Editing a minibinder against a Streptomyces STAS domain-containing protein

The target was a STAS domain-containing protein from Streptomyces, or possibly one domain of it, with the sequence: MPDFTVTAVHHLDGTVIAVTGELDIRTCPRVEEATAVLPVGNKTLHLDLSGVSFMDSMGLNLLLRLRNRIHGSGGHLVLAGVQAQPCAVLRLTEAHALFDITCTTDGLIGSAH

The starting minibinder had the sequence: SSFSERDRAKAIEVLDAINDFEKGEKSPEEVLEMIEELAEDNPELEEKAIDLFEFFAKRRRRRRRN

Predicted complex (target, then binder):
Amino acid sequence: MPDFTVTAVHHLDGTVIAVTGELDIRTCPRVEEATAVLPVGNKTLHLDLSGVSFMDSMGLNLLLRLRNRIHGSGGHLVLAGVQAQPCAVLRLTEAHALFDITCTTDGLIGSAH
Amino acid sequence: SSFSERDRAKAIEVLDAINDFEKGEKSPEEVLEMIEELAEDNPELEEKAIDLFEFFAKRRRRRRRN
């Protein structure tokens, strides 16, 4: 649990936020804070979730709020590297249809071989 | 659309119930009863909810043993 990290790399055409650890009530505020300072406008935020092995409803709510804020500003949110458990949360709520996802929507990374 | 706002609200209630189970605030039986009730007319939602509950149950068991 002490290994939760959020890192940001800013480019002229967008930002990459990489998250490692679990998305829950203790950690979601860290992601929200890191994304709150992003430039608004017609840019893309890539949220790299390849290090996220678990999320609960707080994690889902974070993603939905972030999507709403970024799309409302004319930007675009992309979810990358979504692992099996977070993918199942998104599929349960049909929230995966609300996002651009660059993971295996089948939830099995190894089956992509 | 085929997935209504009401269907999404039910899915969120199920997710919250599973989270309560992880925190020790609901029994596995209570969560399964909620899944059956909320997904009564939606077998796809029920299947997805049970799959997700299995993920949470496996995770909780590992944490207690550590």

All structures and binding outcomes described here were predicted by computation, not measured.

The first step was p.Phe55Asn, in helix 3 of the binder, where the phenylalanine lay against the target's Gln85. Predicted affinity was essentially unchanged, and the starting design stayed in place. The asparagine found no consistent partner, and the binder's Leu52 lost touch with target Ala88. The ring's contact therefore seemed to contribute little.

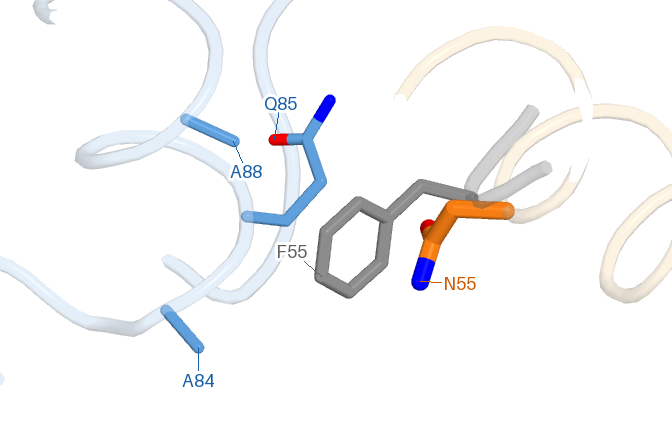
Binder edit p.Phe55Asn near target Ala84, Gln85 and Ala88, with the old side chain in gray, the new one in orange and target residues in blue. The close-ups each come from a single predicted structure, whose polar contacts are dashed; the description keeps to bonds found in a majority of the models.

Step 2, p.Arg59Lys, replaced a helix 3 arginine that formed a salt bridge with target Glu22 and rested on target Phe54. The variant ranked level with the starting design and was not kept. Lysine reproduced both interactions, as might be expected of another long side chain with a positive tip.

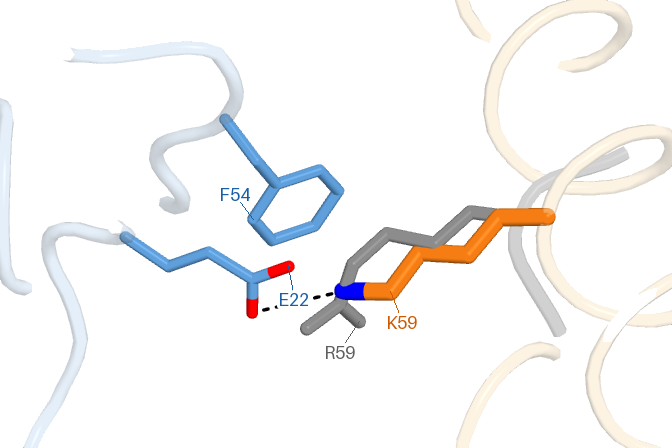
Binder edit p.Arg59Lys with target Glu22 and Phe54.

Step 3 turned to helix 1 with p.Asp16Tyr, at an aspartate hydrogen-bonded to target Ser57. By the score it was neither superior nor inferior, so the aspartate stayed. Tyrosine leaned on Ser57 without making the hydrogen bond. Either the new packing compensated or the bond had been worth little.

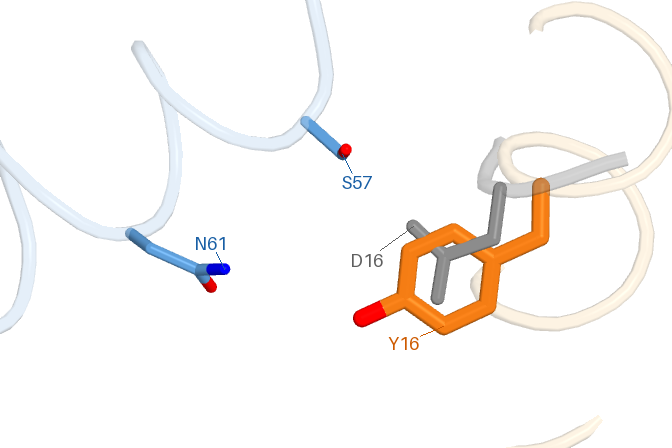
Binder edit p.Asp16Tyr with target Ser57 and Asn61.

In step 4, p.Leu52Val altered the helix 3 residue that sat against Ala88, Val89 and Leu92, a nonpolar patch on a target helix. Predicted affinity rose, and this became the best design so far. Valine reached the same residues with a shorter side chain. Elsewhere, the binder's Arg59 gained a salt bridge to target Asp24, while its Leu45 drew away from target Leu92. The smaller residue may have let helix 3 settle more comfortably against the patch.

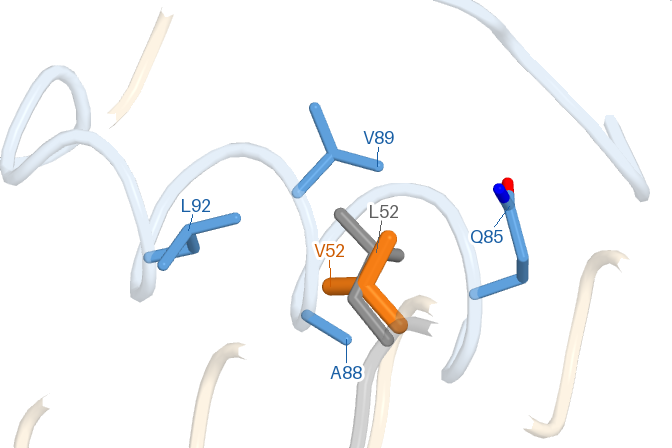
Binder edit p.Leu52Val with target Gln85, Ala88, Val89 and Leu92.

Step 5 made p.Phe56Asn on the Val52 design, removing a helix 3 ring that contacted Phe54 and Asp56 in a target loop. The ranking barely moved, and the edit was dropped. Asparagine instead hydrogen-bonded to target Gln85, and the bridge from binder Arg59 to target Asp24 disappeared. The new polar contact may have roughly offset the losses.

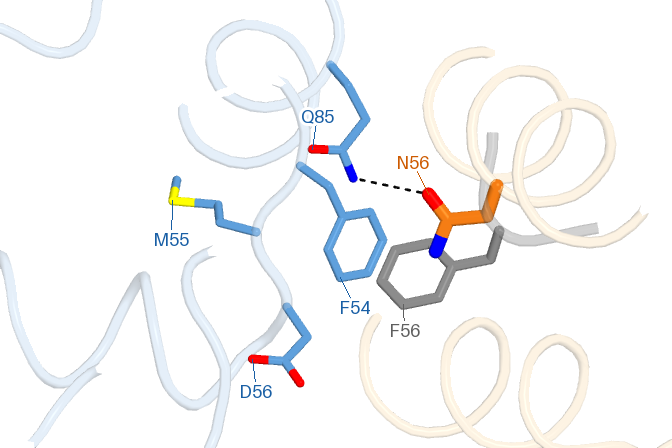
Binder edit p.Phe56Asn with target Phe54, Met55, Asp56 and Gln85.

Next came p.Arg59Leu, at an arginine that now paired with both Glu22 and Asp24 of the target as well as lying on Phe54. Predicted affinity fell, so the edit was discarded. Leucine still touched Phe54, but the salt bridges were gone and the binder adopted a different pose. Nonpolar contact alone was apparently not enough here, and the positive charge probably helped locate this end of the helix beside the acidic residues.

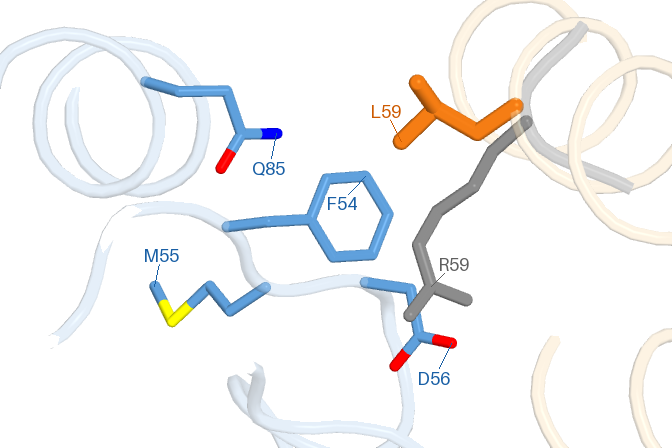
Binder edit p.Arg59Leu with target Phe54, Met55, Asp56 and Gln85, the old binder superimposed on the new pose.

Step 7 revisited p.Arg59Lys, this time with Val52 present and the arginine engaging target Glu22, Asp24 and Phe54. It ranked higher, and Lys59 joined Val52 in the best design so far. Lysine held on to the Glu22 salt bridge and the Phe54 contact but gave up Asp24, so the contacts did not explain the gain. Since the same edit had been neutral in step 2, its benefit may have depended on the rest of the binder.

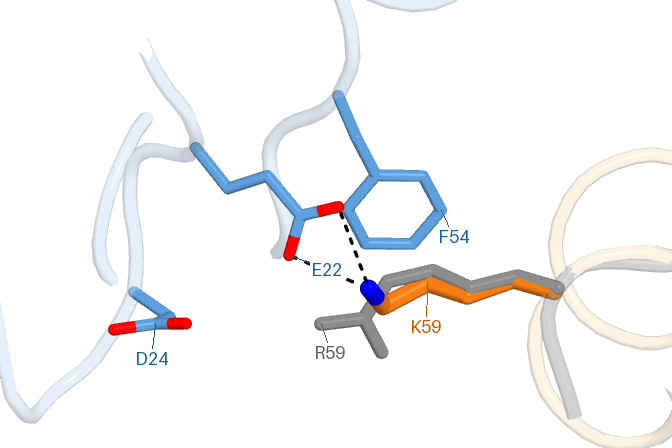
Binder edit p.Arg59Lys with target Glu22, Asp24 and Phe54.

Step 8 was p.Lys48Arg, also in helix 3. The lysine ran along target Arg91 and Leu92, hydrogen-bonded to the Arg91 backbone and formed a salt bridge with target Glu94. The variant was superior by the score and was carried forward. Arginine preserved all of these interactions, although it brought its charge close to the like charge of Arg91. Its broad guanidinium group may have served the backbone carbonyl and the carboxylate together better than lysine's amine did, outweighing any repulsion.

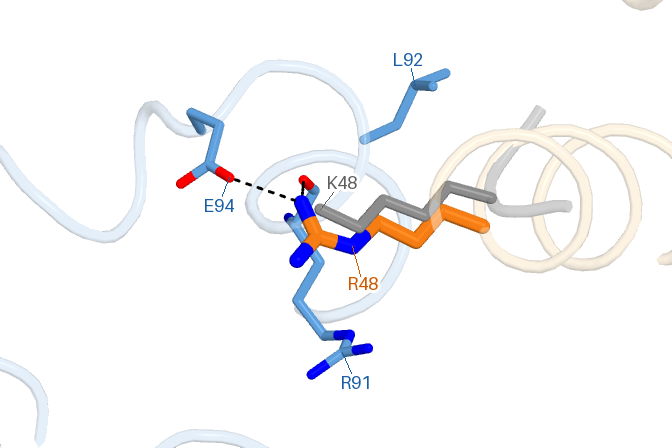
Binder edit p.Lys48Arg with target Arg91, Leu92 and Glu94.

In step 9, p.Ala11Trp replaced a helix 1 alanine nestled against target Leu92 and Thr93. Predicted affinity fell sharply, and the alanine was retained. The variant could not be placed reliably on the target, so its contacts could not be read. Most likely, the helix approached so closely here that there was no room for an indole ring.

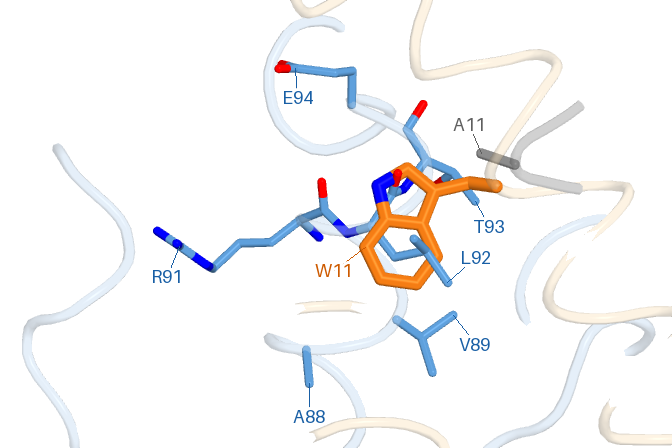
Binder edit p.Ala11Trp near target Ala88, Val89 and Arg91 through Glu94, the variant superimposed on the earlier design's pose.

Step 10, p.Asn19Thr, concerned a helix 1 residue that only grazed target Asp56. It ranked alongside the best design so far and was not adopted. Threonine sat against Asp56 and hydrogen-bonded to both the backbone and side chain of target Ser57. The binder's Arg8 also gained a hydrogen bond to the backbone of target Glu94, and its Leu15 reached target Leu60. Why these additions brought no benefit was unclear, though polar groups must shed water to pair, which can cancel much of the gain.

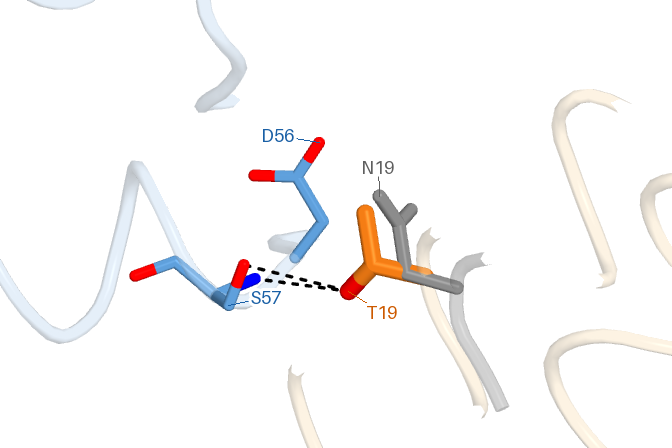
Binder edit p.Asn19Thr with target Asp56 and Ser57.

Step 11 introduced p.Ala49Val in helix 3, where the alanine made only marginal contact with target Leu92. The result was inferior by the score and was set aside. Valine made firmer contact with Leu92, but the binder's Val52 lost its hold on target Val89. The added bulk may have propped the helix away from the nonpolar patch.

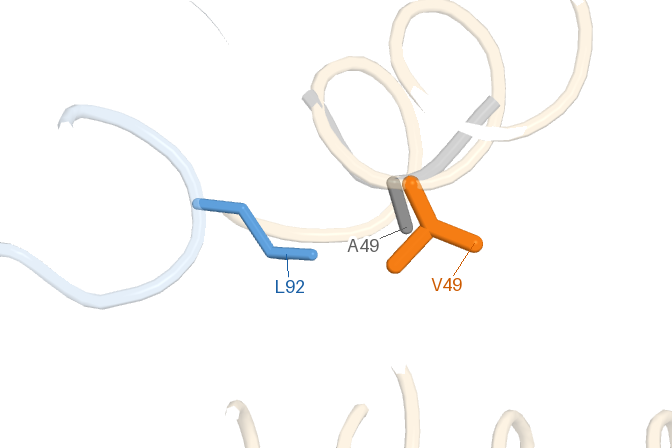
Binder edit p.Ala49Val with target Leu92.

Step 12 was p.Val52Tyr, at the valine seated on target Ala88, Val89 and Leu92. The variant ranked lower, and valine stayed. Tyrosine kept those partners and added a hydrogen bond to target Gln85, but the pose shifted. Binder Arg48 gained packing against target Glu94, as did binder Phe56 against target Ala84 and Gln85, while binder Ala11 parted from target Leu92 and binder Phe55 from target Ala84. Together with valine's advantage over leucine, this suggested a site suited to a compact side chain, where a large ring displaced the binder.

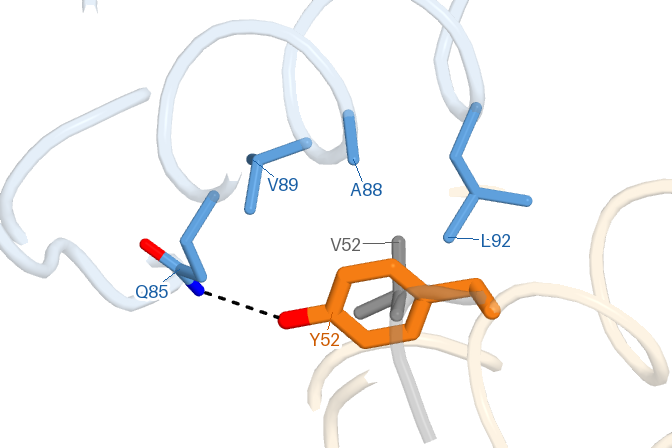
Binder edit p.Val52Tyr with target Gln85, Ala88, Val89 and Leu92.

In step 13, p.Leu45Val shortened a helix 3 leucine that by then just brushed target Leu92. Predicted affinity held steady, and the edit was not taken up. Valine made no lasting contact with the target, while binder Arg8 picked up a hydrogen bond to the backbone of target Glu94. Position 45 seemed peripheral, with little to lose.

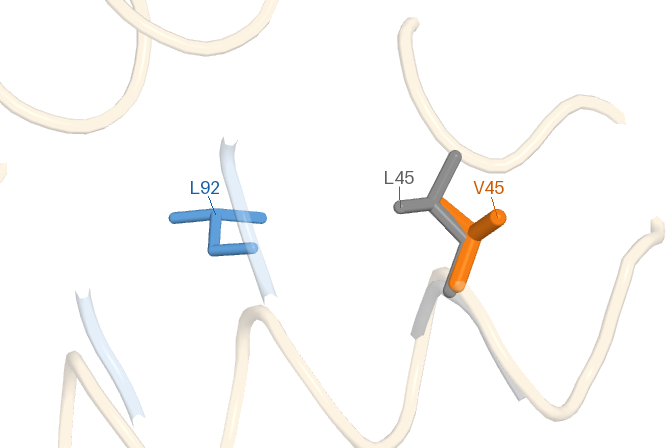
Binder edit p.Leu45Val with target Leu92.

Step 14, p.Arg48Trp, exchanged the arginine that lay along target Arg91 and Leu92 and bonded to the Arg91 backbone and to Glu94. It ranked far lower and was rejected. No trustworthy pose emerged. Tryptophan could not have kept the salt bridge, and its rigid ring probably fitted poorly where the flexible, positively charged lysine and arginine had both been accommodated.

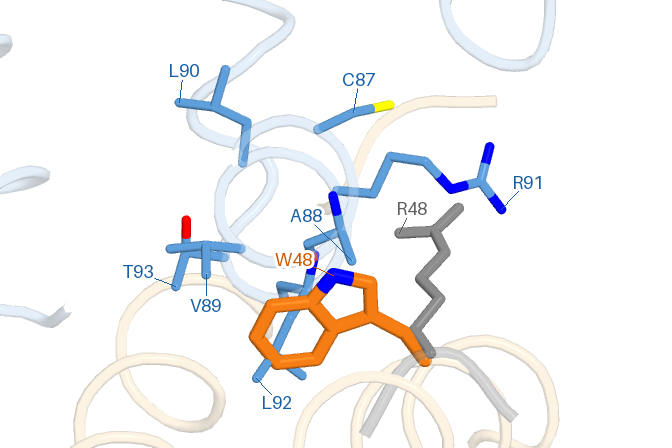
Binder edit p.Arg48Trp near target Cys87 through Thr93, the variant superimposed on the earlier design's pose.

Step 15 made p.Ile12Leu in helix 1, at an isoleucine in only slight contact with target Thr93. Predicted affinity dropped steeply, so isoleucine remained. Leucine lay more fully against Thr93, and binder Leu15 gained contact with target Leu92. Nothing in these contacts accounted for so large a loss from simply moving a branch in the side chain.

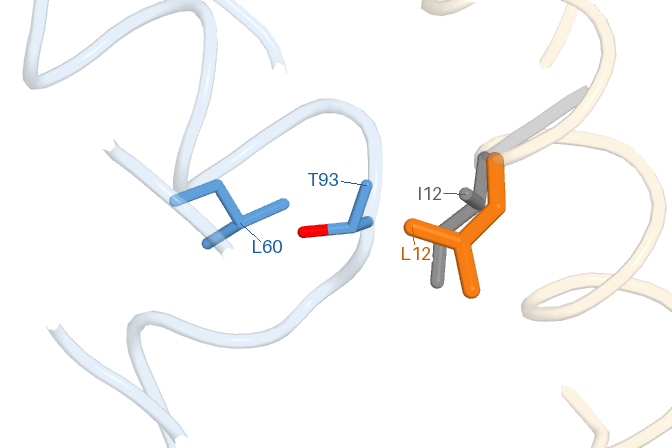
Binder edit p.Ile12Leu with target Leu60 and Thr93.

Step 16, p.Phe3Tyr, added a hydroxyl to a ring in the binder's N-terminal loop that rested on target Thr93 and Glu94. The two designs were comparable by the score, and phenylalanine was kept. Tyrosine lay against target Leu92 and Glu94, hydrogen-bonding to the Leu92 backbone and, through its own backbone, to Glu94. Binder Arg8 traded its hydrogen bond to the target's Thr93 backbone for a salt bridge with Glu94. Meanwhile binder Ala11 lost contact with Thr93, and binder Asp16 lost its bond to target Ser57. Gains and losses appeared to cancel.

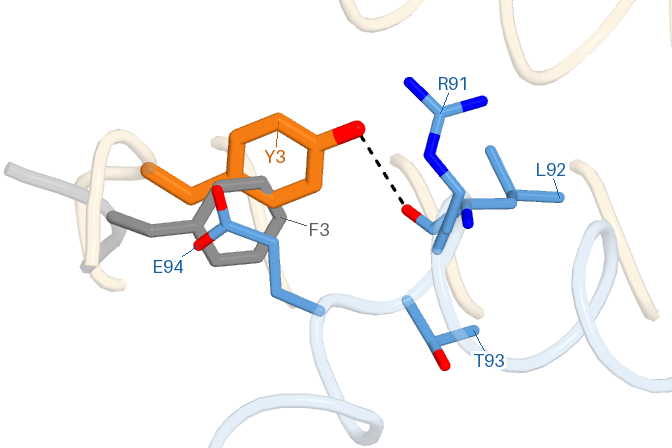
Binder edit p.Phe3Tyr with target Arg91, Leu92, Thr93 and Glu94.

Step 17 returned to the alanine facing target Leu92 and Thr93, with p.Ala11Phe. The variant was far inferior by the score and was discarded. As with tryptophan, no dependable placement on the target was found, reinforcing the inference that this spot was too tight for an aromatic ring.

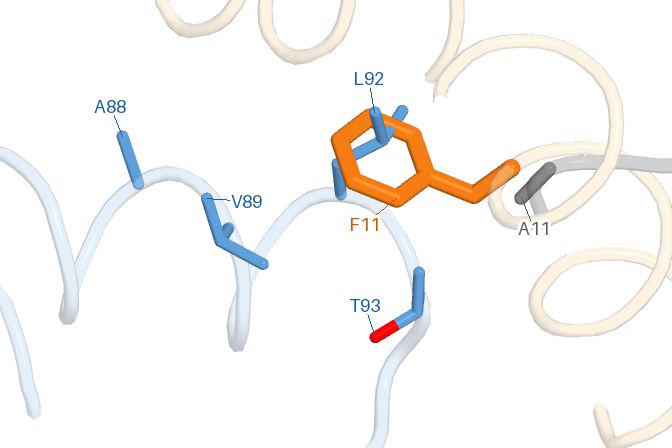
Binder edit p.Ala11Phe near target Ala88, Val89, Leu92 and Thr93, the variant superimposed on the earlier design's pose.

The best design overall was the one from step 8, carrying p.Lys48Arg + p.Leu52Val + p.Arg59Lys. It ranked far higher than the start, and its interface was predicted with confidence. Its sequence was: SSFSERDRAKAIEVLDAINDFEKGEKSPEEVLEMIEELAEDNPELEERAIDVFEFFAKKRRRRRRN

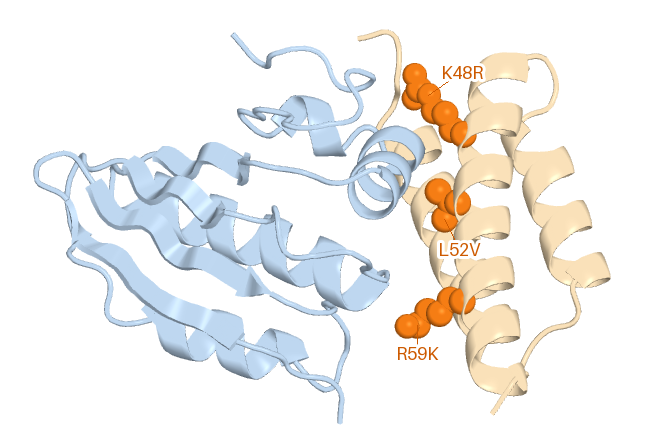
The whole final complex, with the target in pale blue, the binder in pale orange and the side chains that differ from the start as orange spheres.

Taken together, the predictions favored a close fit of small binder side chains against the target surface formed by Ala88, Val89, Leu92 and Thr93. That meant compact, nonpolar valine at binder position 52, alanine at 11 and 49, and isoleucine rather than leucine at 12. They also favored positive charge on either side of that patch: arginine at 48 for the target's Glu94 and Arg91 backbone, and lysine at 59, at least alongside Val52, for its Glu22 and Phe54.

The binder's Phe3, Arg8, Leu15, Asp16, Phe55 and Phe56 completed the modelled interface. Positions 3, 16, 55 and 56 each tolerated the substitution tried, as did the peripheral 19 and 45, while 8 and 15 went untested. The changes to avoid, by these predictions, were aromatic rings at 11, 48 or 52, extra bulk at 49 and loss of the charge at 59. Added hydrogen bonds around the rim did not in themselves raise predicted affinity.